# Antibody substitutions at a basic, helical surface of a LAGLIDADG domain protein

The antibody Fv covered a largely helical surface of its target, a bacterial homing endonuclease LAGLIDADG domain-containing protein. Lysines and arginines surrounded a tyrosine and a phenylalanine there, and a short loop offered its backbone for hydrogen bonding.

Target sequence: MQGNKTLVNAPEDKVFWVHDGPKLRNLVDLRDLLQGLKESMFKFHVSEAKNDFANWINDVLGEAELAKKLRKIKSKRYTFKALNNYLVDHFGV

Starting Fv: VH: EVQLVQSGAEVKKPGESLKISCKGSGYSFTRYEIGWVRQMPGKGLEWMGVIYPNGSYIRYSPSFQGQVTISADKSISTAYLQWSSLKASDTAMYYCARYDNDKSSDDDILYMDVWGKGTTVTVSS VL: QSVLTQPPSASGTPGQRVTISCSGSSSDFRDYVVYWYQQLPGTAPKLFIYRNNKRASGVPDRFSGSKSGTSASLAISGLRSEDEADYYCAAESYRSDDTVFGTGTKVTVL

Residues were numbered sequentially along each chain, not by an antibody scheme. All structures and outcomes reflect a computational prediction of the interface rather than an experiment.

At the outset, target R77 formed salt bridges with heavy-chain E33 and light-chain E92. Target Y78 lay against heavy-chain L110 and light-chain Y94, and target F80 against heavy-chain Y52 and Y57. Each design was built from, and compared with, the best so far, termed the incumbent.

## Heavy-chain I58L and L110M, light-chain S93V

These three substitutions were predicted to impair binding severely, and no reliable complex emerged. Only heavy-chain L110 had made substantial contact, resting against target Y78 and K81. Flexible methionine may have fitted less well there, although its effect was not isolated.

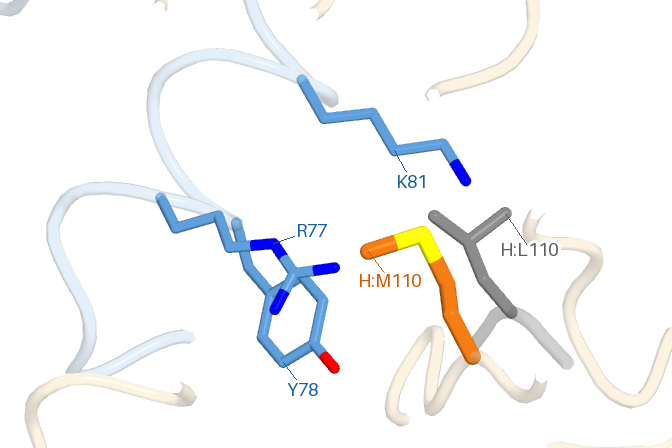
Heavy-chain L110M beside target R77, Y78 and K81, with the old side chain gray, the new one orange and target residues blue. Each close-up shows one of several predicted models, with close polar atoms joined by dashes; the discussion ignores those that don't recur across predictions.

## Light-chain E92T and S96E

E92T with S96E greatly weakened predicted binding, leaving the antibody's placement uncertain. Light-chain E92 had paired with target R77 and hydrogen-bonded to Y78, while the light-chain S96 backbone had bonded to target S75. Short, neutral threonine could not supply that salt bridge, a plausible part of the loss.

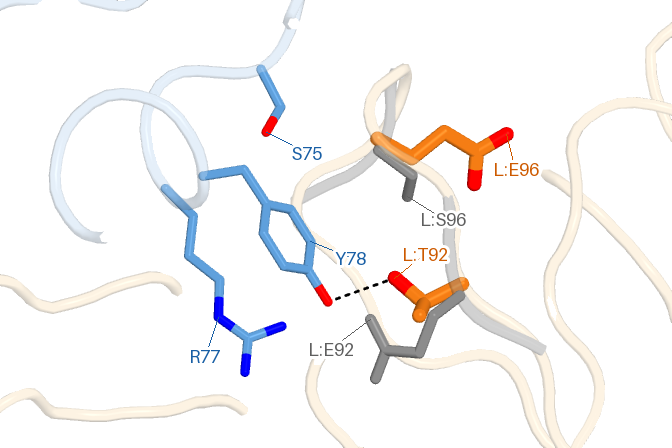
Light-chain E92T and S96E with target S75, R77 and Y78.

## Light-chain R95S

R95S was predicted to improve binding and gave a new incumbent. The arginine had formed a salt bridge with target E48 and leaned on K74, whereas serine only grazed target K74 and S75. Lost contacts did not explain the gain, but removing positive charge near a basic surface may have helped.

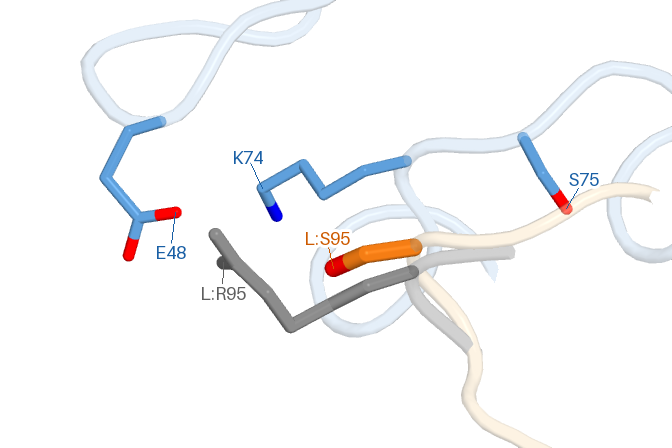
Light-chain R95S with target E48, K74 and S75.

## Heavy-chain N54F, Y57F and N101E

This design was predicted to bind more tightly and was carried forward. Heavy-chain F54 covered target R31, N84 and V88, where asparagine had made no lasting contact. Heavy-chain F57 stayed against target K76, R77 and F80 but lost the hydrogen bond to the R77 backbone, and heavy-chain E101 merely brushed target N85. The added aromatic packing was a likely, though unisolated, contributor.

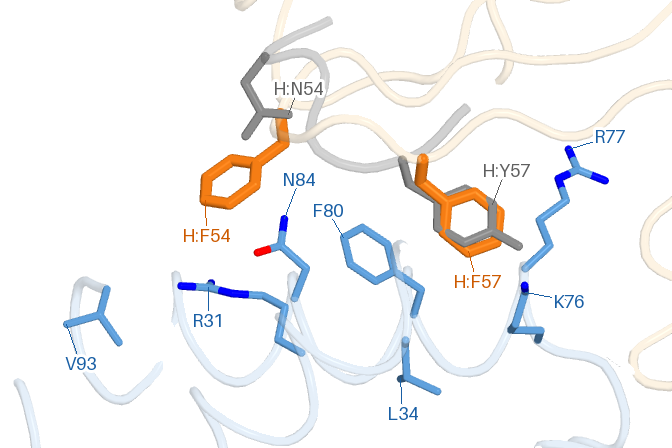
Heavy-chain Y57F and N54F among target residues including R31, R77, F80 and N84.

## Light-chain S95E

S95E alone was predicted to weaken binding sharply. Like serine, glutamate made only glancing contacts, but elsewhere heavy-chain F54 lost target R31 and heavy-chain S56 lost its backbone bond to target Q35. Since arginine had also fared worse than serine, long charged side chains of either sign seemed unsuitable here.

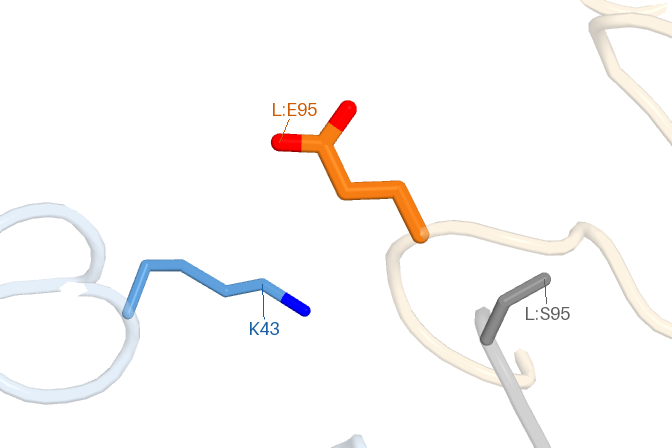
Light-chain S95E near target K43, with the old binder laid onto the new pose.

## Heavy-chain Y32W and F57I, light-chain Y94G

The combination was predicted to bind far more weakly and yielded no dependable structure. It removed two interface rings: heavy-chain F57 from target K76, R77 and F80, and light-chain Y94 from target K72, I73 and Y78. Glycine may also have loosened the backbone pairing with target K74 and S75. Heavy-chain Y32 had lacked a stable partner.

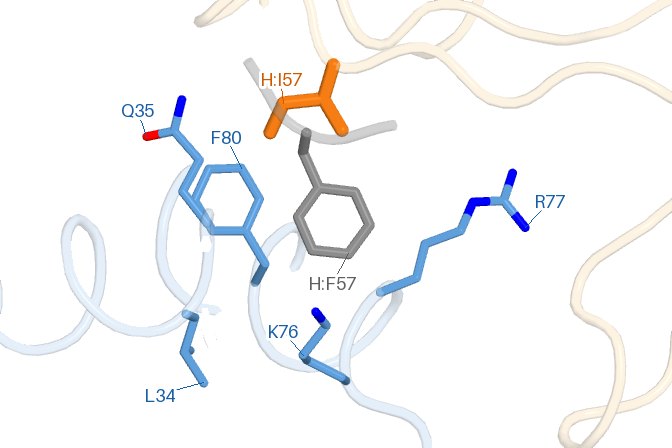
Heavy-chain F57I with target L34, Q35, K76, R77 and F80.

## Heavy-chain G55T, light-chain S93E and S95A

Predicted binding fell steeply with these substitutions, and the complex could not be modelled with confidence. The original residues had only skimmed target Q35, Y78 and K74/S75, respectively, so contacts offered little explanation. Replacing glycine with branched threonine may have strained CDR-H2.

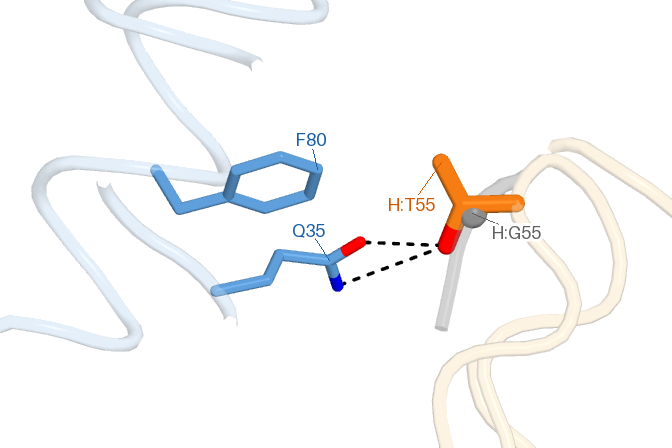
Heavy-chain G55T with target Q35 and F80.

## Heavy-chain E33V and D108S, light-chain Y94F

Together, these substitutions were predicted to impair binding. Heavy-chain V33 and S108 gave up salt bridges to target R77 and K69, respectively, while light-chain F94 kept the backbone pairing and most of the packing. A new bridge from heavy-chain E101 to target K81 apparently did not compensate.

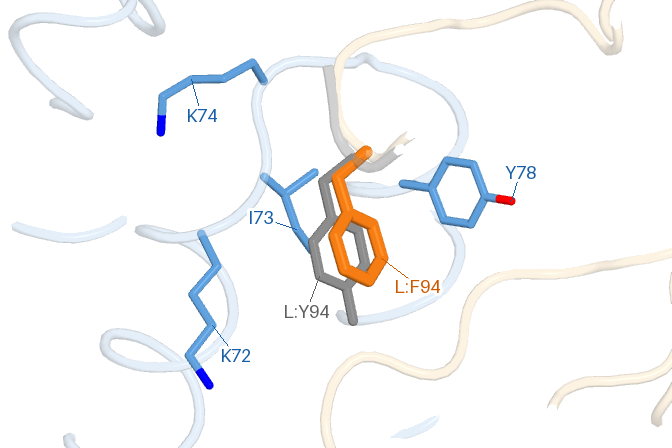
Light-chain Y94F with target K72, I73, K74 and Y78.

## Heavy-chain S56N and L110W

S56N with L110W was predicted to weaken binding. Heavy-chain N56 lost the backbone bond to target Q35. Heavy-chain W110 retained its backbone bond to target Y78 and its contact with K81, but no longer packed against Y78, suggesting that the bulky indole fitted less well than leucine.

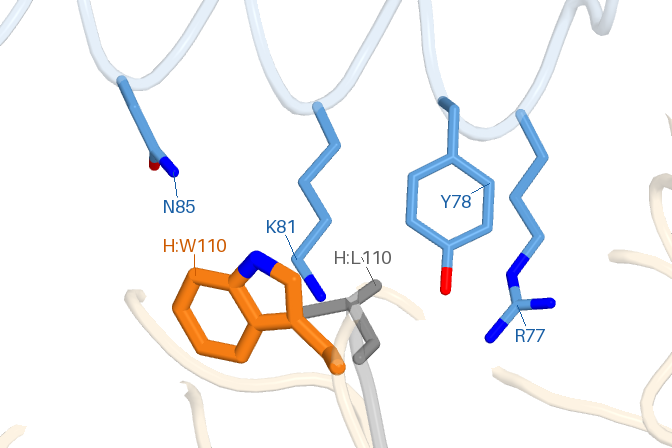
Heavy-chain L110W with target R77, Y78, K81 and N85.

## Light-chain V34F and D98F

V34F and D98F were predicted to strengthen binding, and both entered the incumbent. Before and after, light-chain position 34 made no persistent contact and position 98 only grazed target R77. Heavy-chain contacts showed mixed changes, including new F57 packing against target Q35, so any benefit was probably indirect.

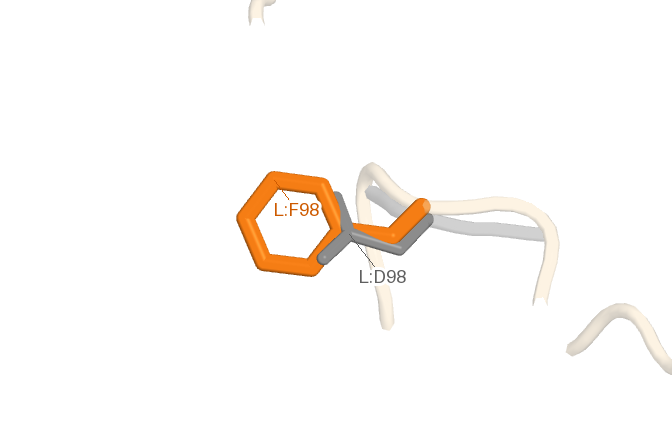
Light-chain D98F, with no target residue close enough to be drawn.

## Heavy-chain F54M and I109V, light-chain S96N

This design was predicted to bind more weakly. Heavy-chain M54 did not reproduce the ring's packing against target R31 and N84, and the shorter heavy-chain V109 scarcely reached target Y78. Light-chain position 96 remained marginal, making reduced hydrophobic contact the simplest interpretation.

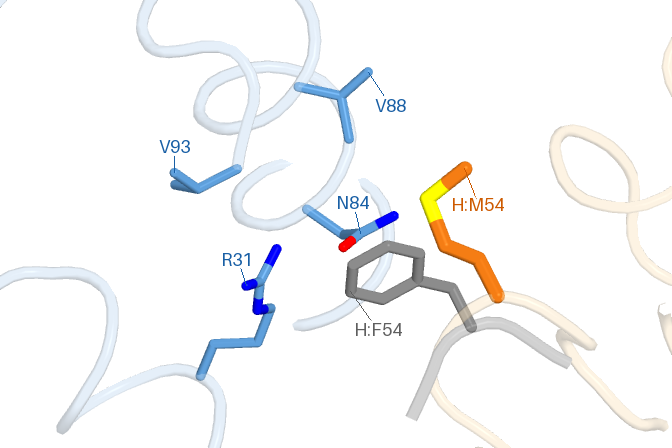
Heavy-chain F54M with target R31, N84, V88 and V93.

## Heavy-chain Y52N and D102I, light-chain N52D

These substitutions improved predicted binding and were retained. Heavy-chain N52 kept contact with target F80 but gave up tyrosine's interactions with target K81, N84 and N85. The other two positions had no consistent contacts. Heavy-chain F54 regained target V88, perhaps because its smaller neighbour left room, but the contacts did not clearly explain the gain.

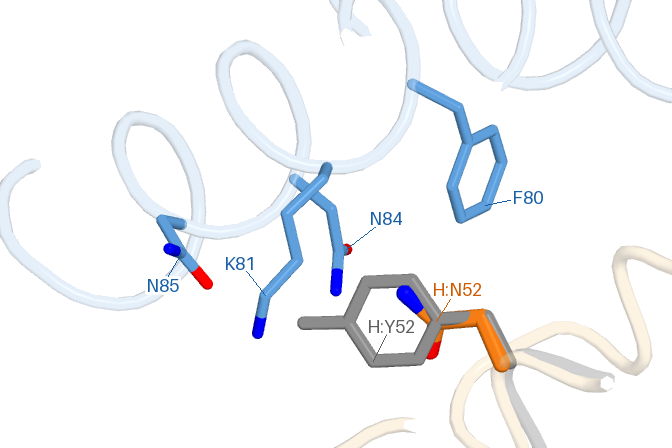
Heavy-chain Y52N with target F80, K81, N84 and N85.

## Heavy-chain F54L, light-chain Y94L and S95T

Weaker binding was predicted for this trio. Heavy-chain L54 held target N84 but lost R31 and V88. Light-chain L94 preserved most of tyrosine's contacts, and light-chain T95 gained packing against target K74. The pattern again suggested a preference for a broad ring at heavy-chain position 54.

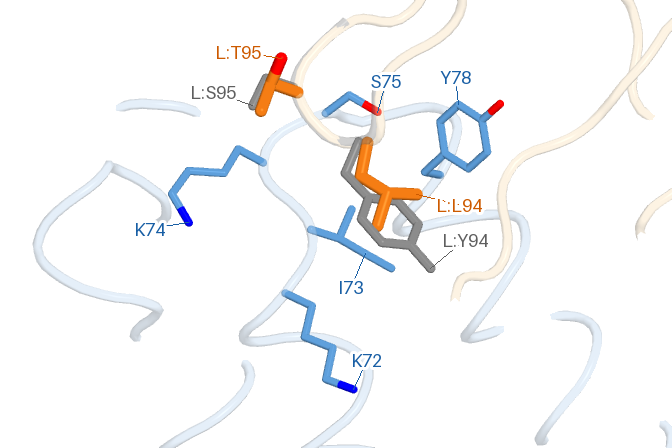
Light-chain Y94L and S95T with target K72, I73, K74, S75 and Y78.

## Heavy-chain N52Y and F57Y, light-chain S95R

Restoring these three starting residues was predicted to impair binding. The heavy-chain tyrosines recovered hydrogen bonds to target N84 and the R77 backbone, and light-chain R95 recovered its bridge to target E48. These polar contacts may not have repaid the cost of shedding water.

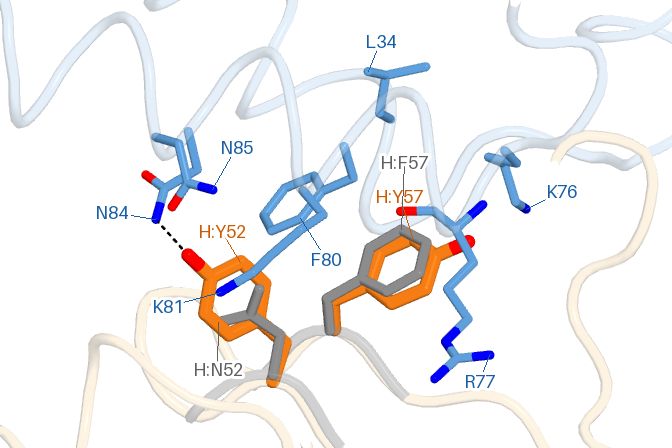
Heavy-chain F57Y and N52Y among target residues including R77, F80, K81 and N84.

## Light-chain E92L and D97Y

E92L with D97Y was predicted to weaken binding greatly. Light-chain L92 lost the salt bridge to target R77 and the hydrogen bond to Y78. Light-chain Y97 still lay against target R77 but no longer bonded to the K76 and R77 backbone. Packing apparently could not replace this acidic network.

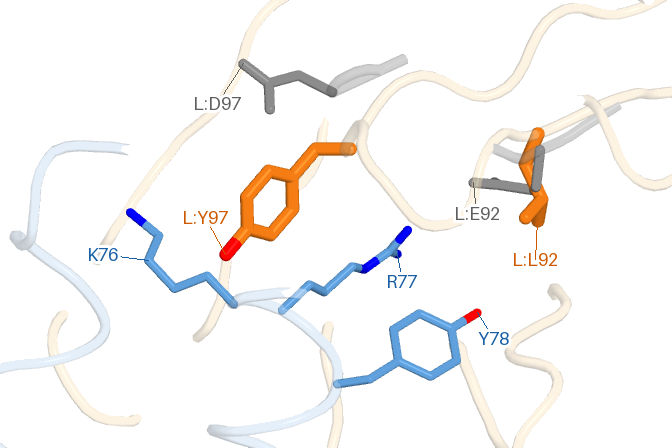
Light-chain D97Y and E92L near target K76, R77 and Y78, with the old binder laid onto the new pose.

## Heavy-chain D108S

D108S left predicted binding essentially unchanged, and the incumbent stood. The aspartate's earlier bridge to target K69 had already faded to a slight contact, and serine only brushed target Y78, so this charge appeared dispensable by then.

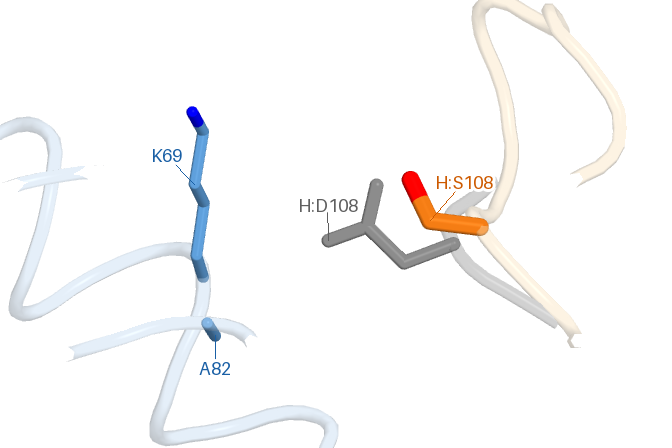
Heavy-chain D108S with target K69 and A82.

## The accumulated substitutions

The best design carried heavy-chain Y52N, N54F, Y57F, N101E and D102I with light-chain V34F, N52D, R95S and D98F. Its interface was confidently modelled, and it was predicted to bind far more tightly than the starting Fv.

Final Fv: VH: EVQLVQSGAEVKKPGESLKISCKGSGYSFTRYEIGWVRQMPGKGLEWMGVINPFGSFIRYSPSFQGQVTISADKSISTAYLQWSSLKASDTAMYYCARYDEIKSSDDDILYMDVWGKGTTVTVSS VL: QSVLTQPPSASGTPGQRVTISCSGSSSDFRDYVFYWYQQLPGTAPKLFIYRDNKRASGVPDRFSGSKSGTSASLAISGLRSEDEADYYCAAESYSSDFTVFGTGTKVTVL

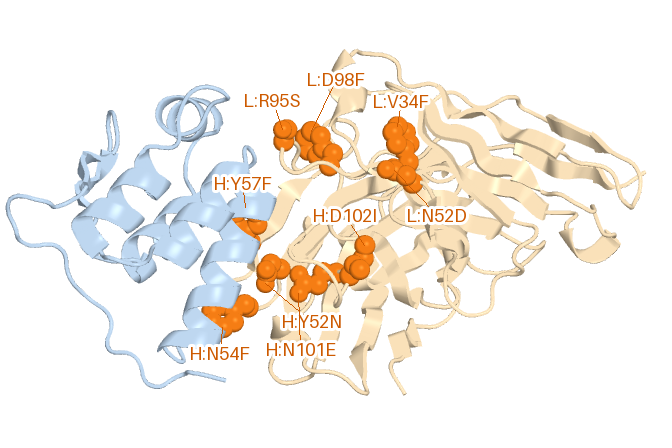
The final complex, with the target pale blue, the binder pale orange and side chains differing from the start as orange spheres.

The predictions favored acids around target R77, supplied by heavy-chain E33 and light-chain E92 and D97. They also favored phenylalanines at heavy-chain positions 54 and 57, over target N84/V88 and F80 respectively, with a compact asparagine at heavy-chain 52. Target Y78 was best served by aliphatic heavy-chain I109 and L110 and by light-chain Y94, whose backbone paired with the target loop. Light-chain position 95 did best with small, neutral serine, the only preference established by single substitutions.

Changes to avoid, on these predictions, included removing the acids near target R77, replacing the rings at heavy-chain 54 and 57 or light-chain 94 with non-aromatic residues, enlarging heavy-chain L110 and placing a long charged residue at light-chain 95.